The binder covers a mostly helical face of a bacterial thioredoxin-dependent peroxiredoxin, where a hydrophobic patch is bordered by acidic side chains and a stretch of loop. The binder is an 83-residue minibinder that meets this face with two helices. Nothing here has been assayed: the structures and the effects on binding all come from computation.

Target sequence: MLNQKIREVIAQFRRELPPELSALIEQGAGEISALDISERALGAGAIAPVFSLANQNGQPRTLADYLARGPVVLTFYRGIWCPYCNLQIHEYAQRLDEIRSAGAQLVALSPEKPQAMEIYLANGVDESLLAGAPENVPFDILHDERNAVARAFGLVFTLPESHRRLLSMLKVDVVAANGDDSFAFPDPATYVIAPNGVIAWAFVPNNYRRRAEVEHIIKAVHGLVA

Starting design: QPLTPEEQFEERAARALAGIILRQQARFFLGDASDDDDDDDDDDDDDDDDRDDDDDLARLRRRRSRRRRRIRELLERYLRRQQ

Modelled complex:
């Protein structure tokens, strides 16, 4: 289970990180949770905002083209610096055949430029931090420039100062990698969108260390069968 | 200019965080593989002239194998630095 793997990472941080760093992480996690993004984000029954974005290979993709092939699982990804996002994308890649067998296409959106890895490494990021970054995944990761689509879904928040401090310590230059100096990021939400463009199911965590499980995504896709 | 005590702490804390992330990612990425995966990873990526499904699957397996080797190398470097 993906969230169990995430809890194991959190437990290891608690055990091994200096208390000051743990406090910085937890302060920002609390501030993000308090934003109550789940209360303002689009939910089931809303019409999904349309988009036309480039994938990681520069090819244009639209929501309409995906929906022509069936339901869409749309998941928002904060960046390759986020170990929970990386675990999530890896889990979805490993279980993509289950999602596709249920009849859905998977697509991820990120504010990061396709060149984010090179940008981070040029700024001196420890390569170990990025060990889990997605590589050659068998689905599209679309470049959501300046979070335009995430904003239309109501998912955008400003990263708290505590977490901006953390990224600075790690040399993770999100301003350069995203081309955006606002420190705006999407909630790591996951949606199932029906072929008619209506959101059938939404997972919008206030706790950014929670992610949609493949089992729940598949159940939601099966719920469209009628 | 020499690092202040705060900068020294921050550099050490950053290395600790990166090391934990590496070990956890390696555990999950490598823990799905048996020891016999090492025998499957002698490929390179110069064989993609054809777009058949079998060729695509073989290419994906070779890229997975290169990723596992890269993660192992990072982990080995990290463990050497801890000695």
């Amino acid at each position: 289970m993906l969230n169990q793997k995430i809890r194991e990472v959190i437990a290891q941080f608690r055990r091994e990180l200096p208390p000051e760093l743990s406090a910085l992480i937890e302060q920002g996690a609390g501030e993000i949770s308090a934003l109550d993004i789940s209360e303002r984000a689009l939910g089931a029954g809303a019409i999904a905002p349309v988009f036309s974005l480039a994938n990681q290979n520069g090819q244009p993709r639209t929501l309409a083209d995906y929906l022509a092939r069936g339901p869409v699982v749309l998941t928002f990804y904060r960046g390759i610096w986020c170990p929970y996002c990386n675990l999530q994308i890896h889990e979805y890649a490993q279980r993509l055949d289950e999602i596709r067998s249920a009849g859905a296409q998977l697509v991820a959106l990120s504010p990061e430029k396709p060149q984010a890895m090179e940008i981070y490494l040029a700024n001196g990021v420890d390569e170990s931090l990025l060990a889990g970054a997605p590589e050659n995944v068998p689905f599209d990761i679309l470049h959501d420039e300046r979070n335009a689509v995430a904003r239309a879904f109501g998912l955008v928040f400003t990263l708290p100062e505590s977490h901006r401090r953390l990224l600075s310590m790690l040399k993770v230059d999100v301003v350069a990698a995203n081309g955006d100096d606002s420190f705006a990021f999407p909630d790591p939400a996951t949606y199932v969108i029906a072929p008619n463009g209506v959101i059938a199911w939404a997972f919008v965590p206030n706790n950014y260390r929670r992610r949609a499980e493949v089992e729940h995504i598949i159940k939601a896709v099966h719920g469209l069968v009628a | 200019q020499p690092l202040t005590p705060e900068e020294q702490f921050e550099e050490r804390a950053a290395r600790a965080l990166a090391g934990i992330i590496l070990r956890q990612q390696a555990r999950f990425f490598l823990g799905d593989a048996s020891d016999d995966d090492d025998d499957d990873d002698d490929d390179d990526d110069d064989d993609d002239d054809d777009r058949d499904d079998d060729d695509d699957l073989a290419r994906l397996r070779r890229r997975r194998s290169r990723r596992r080797r890269r993660i192992r190398e990072l982990l080995e470097r990290y463990l050497r630095r801890q000695q």

The binder's first helix lays Leu17, Ile20 and Ile21 around target Phe13, while its second runs along the target from Glu127 to Asn136. Each design is compared with the reference, the best design so far, which is initially the starting one. All changes are in the binder.

L22V with F29G is likely to be neutral for binding. On the first helix, valine keeps leucine's contact with target Ser128, while glycine gives up the ring that lay against target His90 and Gly132. The pose shifts, apparently at no net cost, and the reference stands.

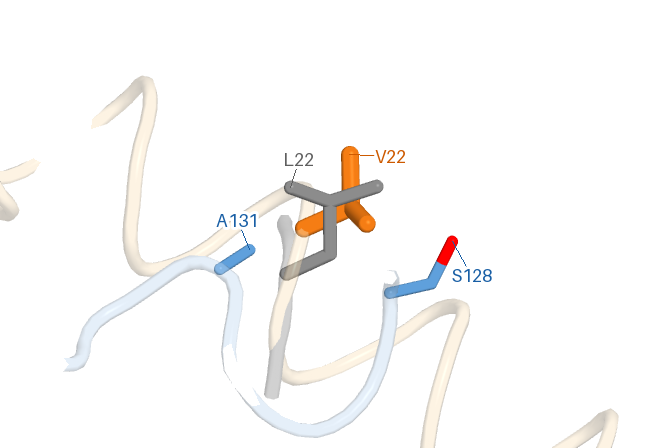
L22V near target Ser128 and Ala131, with the old side chain gray, the new one orange and target residues blue. Here and below, any dashes link polar atoms that lie close in one sampled model; some don't hold up in repeat predictions, and the text doesn't count them.

Given R63Y, the design is expected to surpass the reference by a wide margin. The second-helix arginine touched only target Asn136. Tyrosine keeps that contact, hydrogen-bonds to target His90 and settles against His90, Ala93, Val137 and Pro138. A rigid ring with a polar tip seems well suited to this partly nonpolar site. This design becomes the reference.

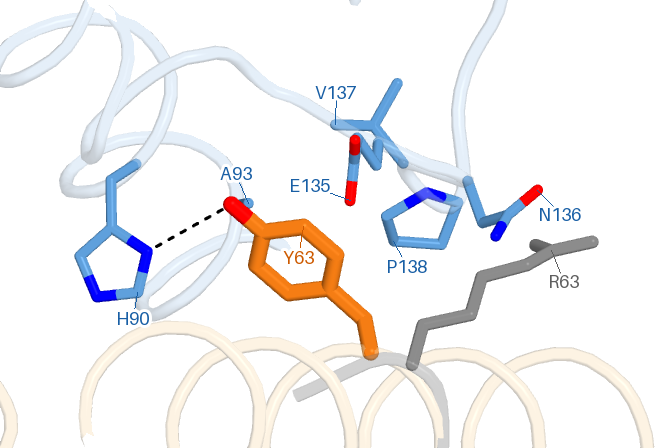
R63Y, with the old binder laid onto the new pose, beside target His90, Ala93 and Glu135 through Pro138.

When D56S is applied, binding should persist about unchanged. The second-helix aspartate formed a salt bridge with target Arg100, whereas serine only grazes target Asp97. The bridge appears dispensable, perhaps because water competes for it. The reference keeps Asp56.

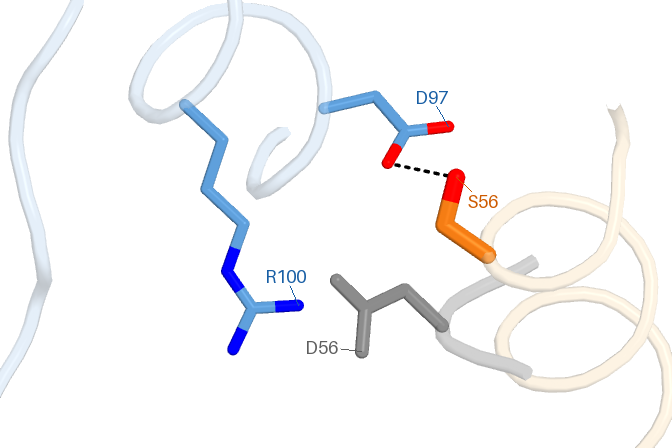
D56S beside target Asp97 and Arg100.

The F9W change is predicted to spare affinity. Early in the first helix, tryptophan rests on target Pro18 and Glu20 as phenylalanine did, and also reaches Met169. The larger ring brings no evident gain and is not kept.

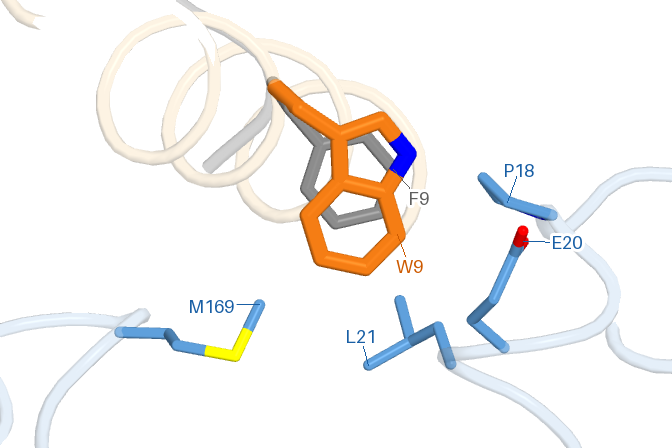
F9W with target Pro18, Glu20, Leu21 and Met169.

Once Q25A and R64Y are made, the binder is expected to grip far more loosely than the reference. Alanine on the first helix keeps target Ala131 but loses Gly132. Tyrosine on the second leans on target Gln94 without arginine's hydrogen bond to its backbone, and binder Tyr63 slips off target Pro138. Either change could be responsible, and both are dropped.

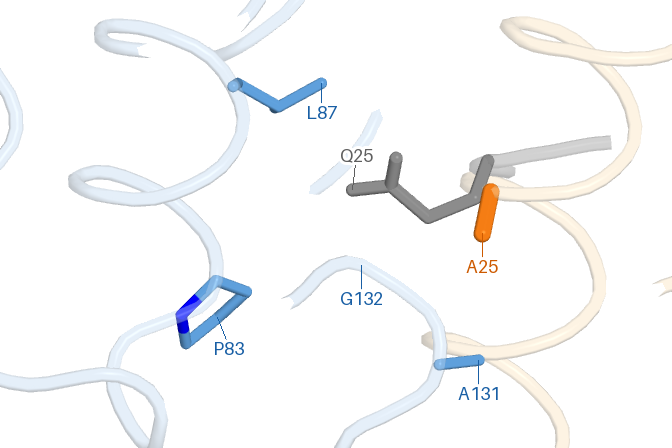
Q25A with target Pro83, Leu87, Ala131 and Gly132.

The thing to know about I20A is that it leaves the modelled interaction about as strong. Isoleucine touched target Gln12, Phe13, Glu16 and Leu17; alanine retains Phe13 and makes a backbone hydrogen bond with Gln12. Binder Leu17 picks up target Leu129, which may help offset the lost bulk. The reference is unchanged.

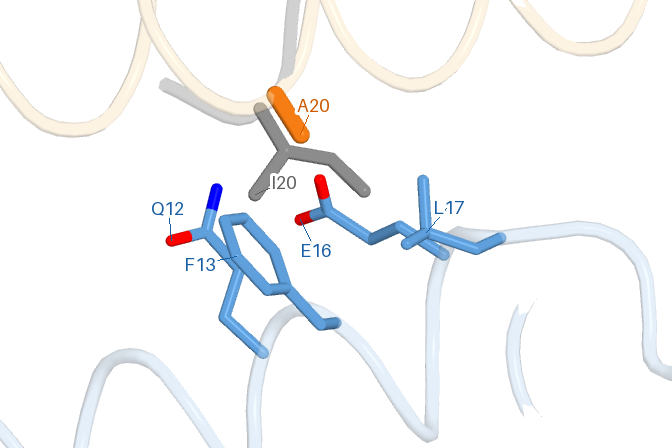
I20A facing target Gln12, Phe13, Glu16 and Leu17.

E10Q with L22H is likely to be very detrimental. Glutamine still touches target Met169 but lacks the charge for glutamate's salt bridge to target Arg165. Histidine meets target Ser128 and Ala131 as leucine did, though with a more polar side chain. The pose shifts and binder Tyr63 loses its hydrogen bond to target His90. The blame cannot be divided, and neither change is kept.

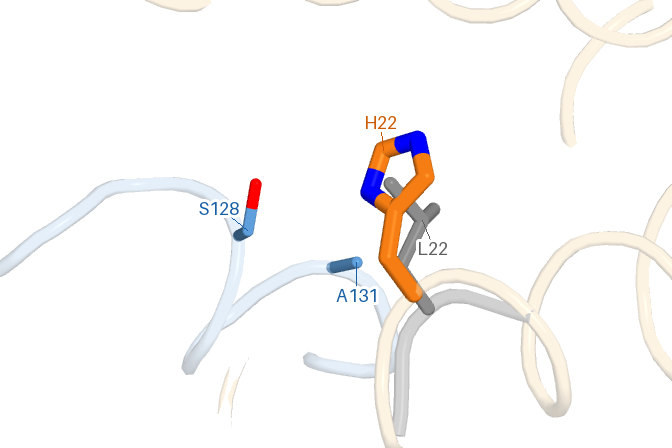
L22H beside target Ser128 and Ala131.

Given F28G and F29L, the design is expected to equal the reference, more or less. Binder Phe28 covered target Lys5, Glu8, Val9 and Leu87, and binder Phe29 touched target His90; neither replacement holds a lasting contact. The contacts do not explain why so large a loss is tolerated. The reference retains both rings.

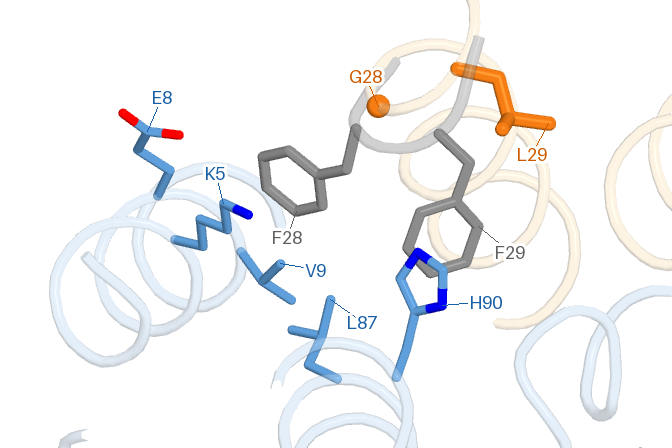
F28G and F29L with target Lys5, Glu8, Val9, Leu87 and His90.

When A18T and Y63H are applied, binding should weaken. Threonine on the first helix keeps alanine's contacts with target Asp126, Ser128 and Leu129. Histidine hydrogen-bonds to target Asn136 but loses His90, Ala93, Val137 and Pro138. The shorter ring is the likelier cause, though it is not tested alone, and the pair is set aside.

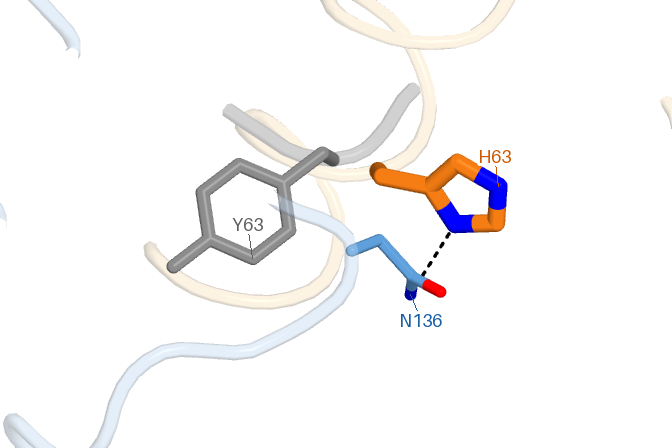
Y63H, with the old binder laid onto the new pose, beside target Asn136.

The L22M change is predicted to leave affinity much as it is. Methionine lies against target Ser128 and Ala131 just as leucine does, suggesting that this spot accepts nonpolar side chains of different shapes. Leucine stays.

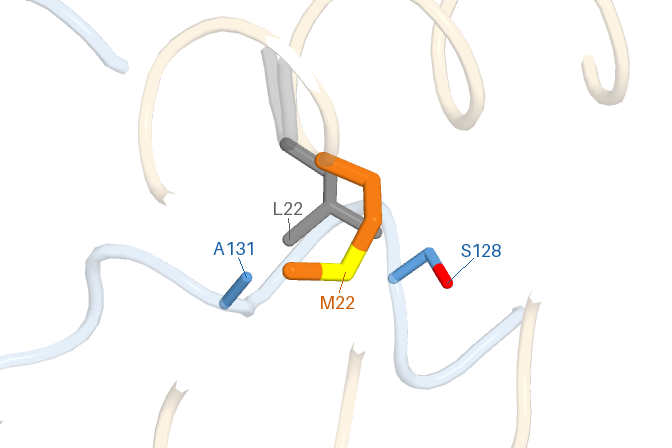
L22M next to target Ser128 and Ala131.

Once R67W is made, the binder should grip about as tightly as the reference. The second-helix arginine hydrogen-bonded to the backbone of target Ala131 and Ala133. Tryptophan instead lies against target His90 and Gly132, while binder Arg70 takes over the bond to Ala131. The trade looks even, and it is not carried forward.

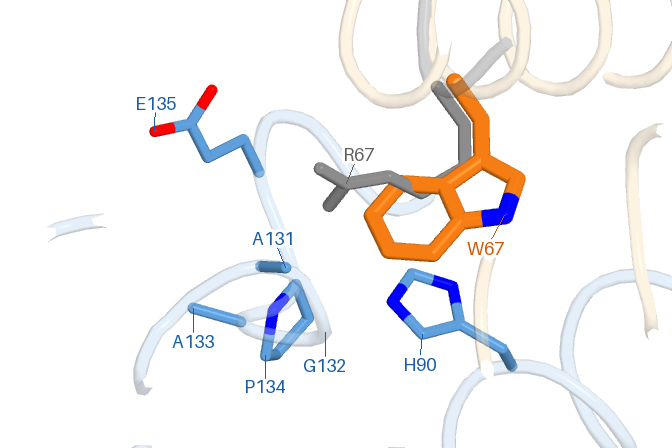
R67W with target His90 and Ala131 through Glu135.

The pairing of I21L and Y63Q greatly weakens the modelled interaction. Leucine keeps target Phe13 and Pro83 but loses Leu129. Glutamine touches only target Glu135, abandoning everything tyrosine held. Leaving that site empty plausibly accounts for much of the drop, although the altered branching at binder position 21 may contribute. Both are discarded.

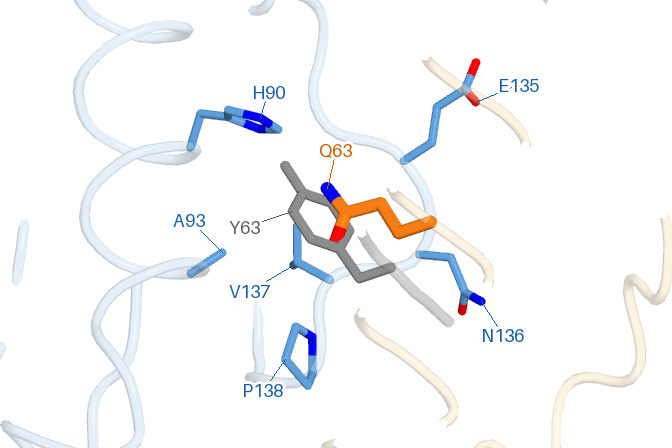
Y63Q with target His90, Ala93 and Glu135 through Pro138.

L60N is likely to be neutral. On the second helix, leucine's contacts with target Leu96, Asp97 and Pro138 give way to a hydrogen bond from asparagine to Asp97. Polar and nonpolar contact seem to serve about equally here, and the reference stands.

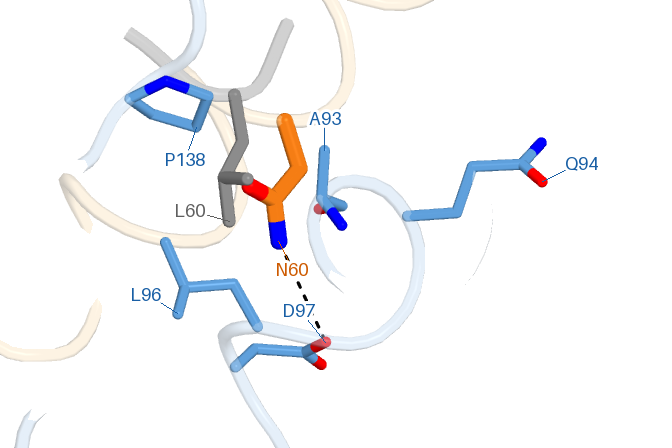
L60N near target Leu96, Asp97 and Pro138.

Given Y63M and R77L, the design is expected to fall far short of the reference. Methionine reaches target Ala93 and Val137 but loses His90, Asn136 and Pro138. Leucine, farther along the second helix, forfeits arginine's salt bridge to target Glu127 and finds no replacement. Greasy bulk may be a poor substitute for tyrosine, but the lost bridge could matter too. Neither change is retained.

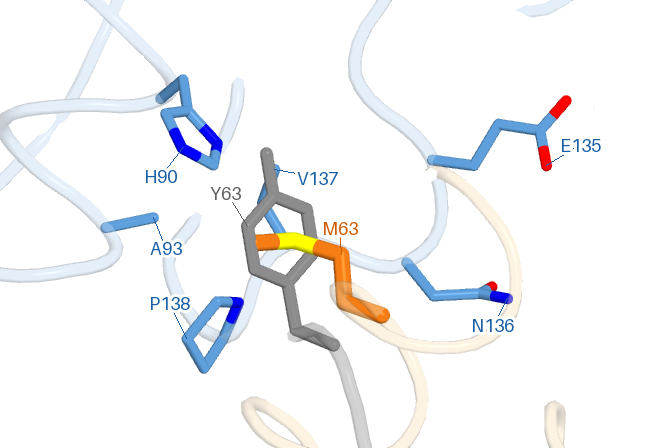
Y63M among target His90, Ala93 and Glu135 through Pro138.

When A58L and R67M are applied, binding should strengthen. Binder position 58 makes no sustained target contact with either side chain. Methionine exchanges arginine's backbone hydrogen bonds for a seat along target Gly132, Pro134 and Glu135. Its flexible chain may follow this loop better than tryptophan's ring, though an indirect effect of Leu58 cannot be excluded. Both changes enter the new reference.

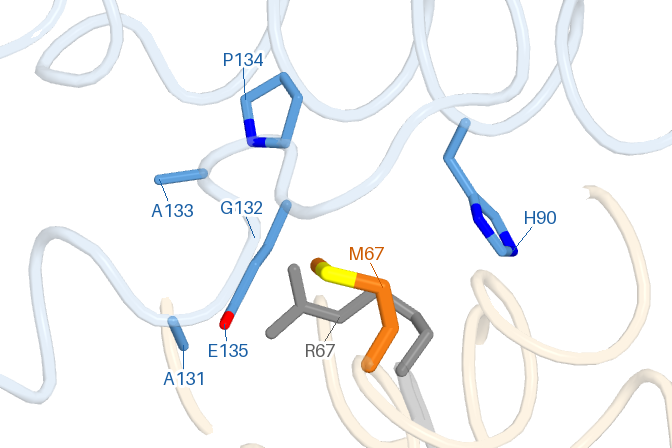
R67M with target His90 and Ala131 through Glu135.

The L17V change is predicted to preserve affinity. Valine on the first helix touches the same target residues as leucine: Phe13, Leu17 and Leu170. A smaller hydrophobic side chain seems sufficient but no better, so the reference is unchanged.

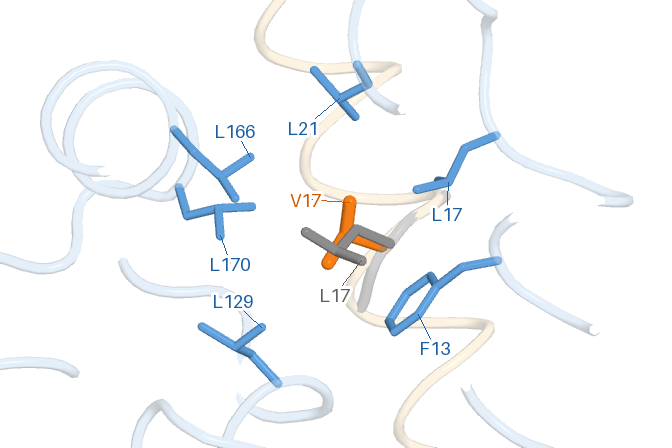
L17V facing target Phe13, Leu17 and Leu170.

Once I21V and D56S are made, the binder is expected to hold about as tightly as the reference. Valine, branched near the backbone like isoleucine, keeps target Phe13, Pro83 and Leu129. Serine again gives up the salt bridge to target Arg100, now merely brushing it. The pair is not adopted.

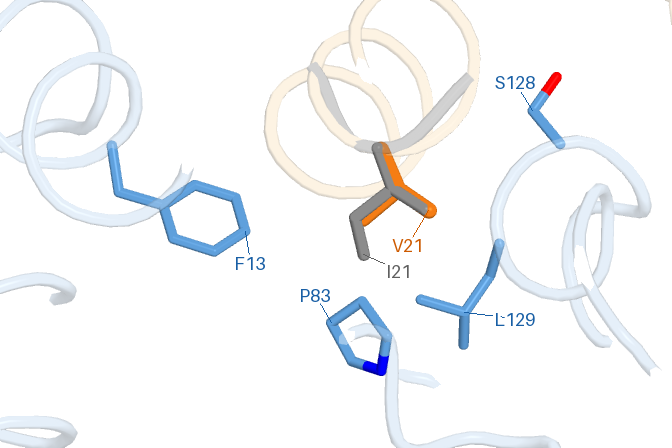
I21V with target Phe13, Pro83, Ser128 and Leu129.

The best design overall carries A58L, R63Y and R67M. It is predicted to bind far better than the starting design, and its interface is modelled with confidence.

Final design: QPLTPEEQFEERAARALAGIILRQQARFFLGDASDDDDDDDDDDDDDDDDRDDDDDLLRLRRYRSRMRRRIRELLERYLRRQQ

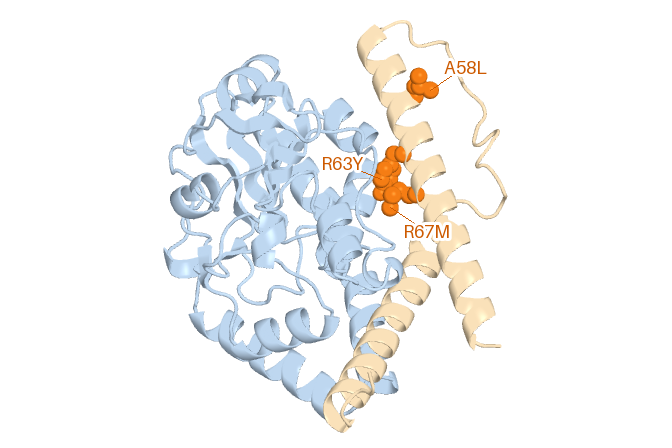
The final complex, with the target pale blue, the binder pale orange and the side chains that differ from the start as orange spheres.

The predictions favor, above all, tyrosine at binder position 63, hydrogen-bonded to target His90 with its ring against Ala93, Val137 and Pro138. Arginine does much worse there, and every design with histidine, glutamine or methionine loses ground, though each carries a second change. Methionine at binder position 67, along the target loop, is favored together with Leu58.

On the binder's first helix, the predictions support nonpolar side chains at 17 and 21 over target Phe13, and at 22 beside target Ser128. Valine is tolerated at each. Binder positions 9, 20, 28, 29, 56 and 60 accept the substitutions tried without gain.

Binder arginines at 23, 27, 70 and 77 pair with target Glu16, Glu8, Glu135 and Glu127, although none is tested alone. The cautious course is to keep them, along with binder Glu10 and Gln25, and to avoid the combinations predicted to cost most: Q25A with R64Y, E10Q with L22H, I21L with Y63Q, and Y63M with R77L.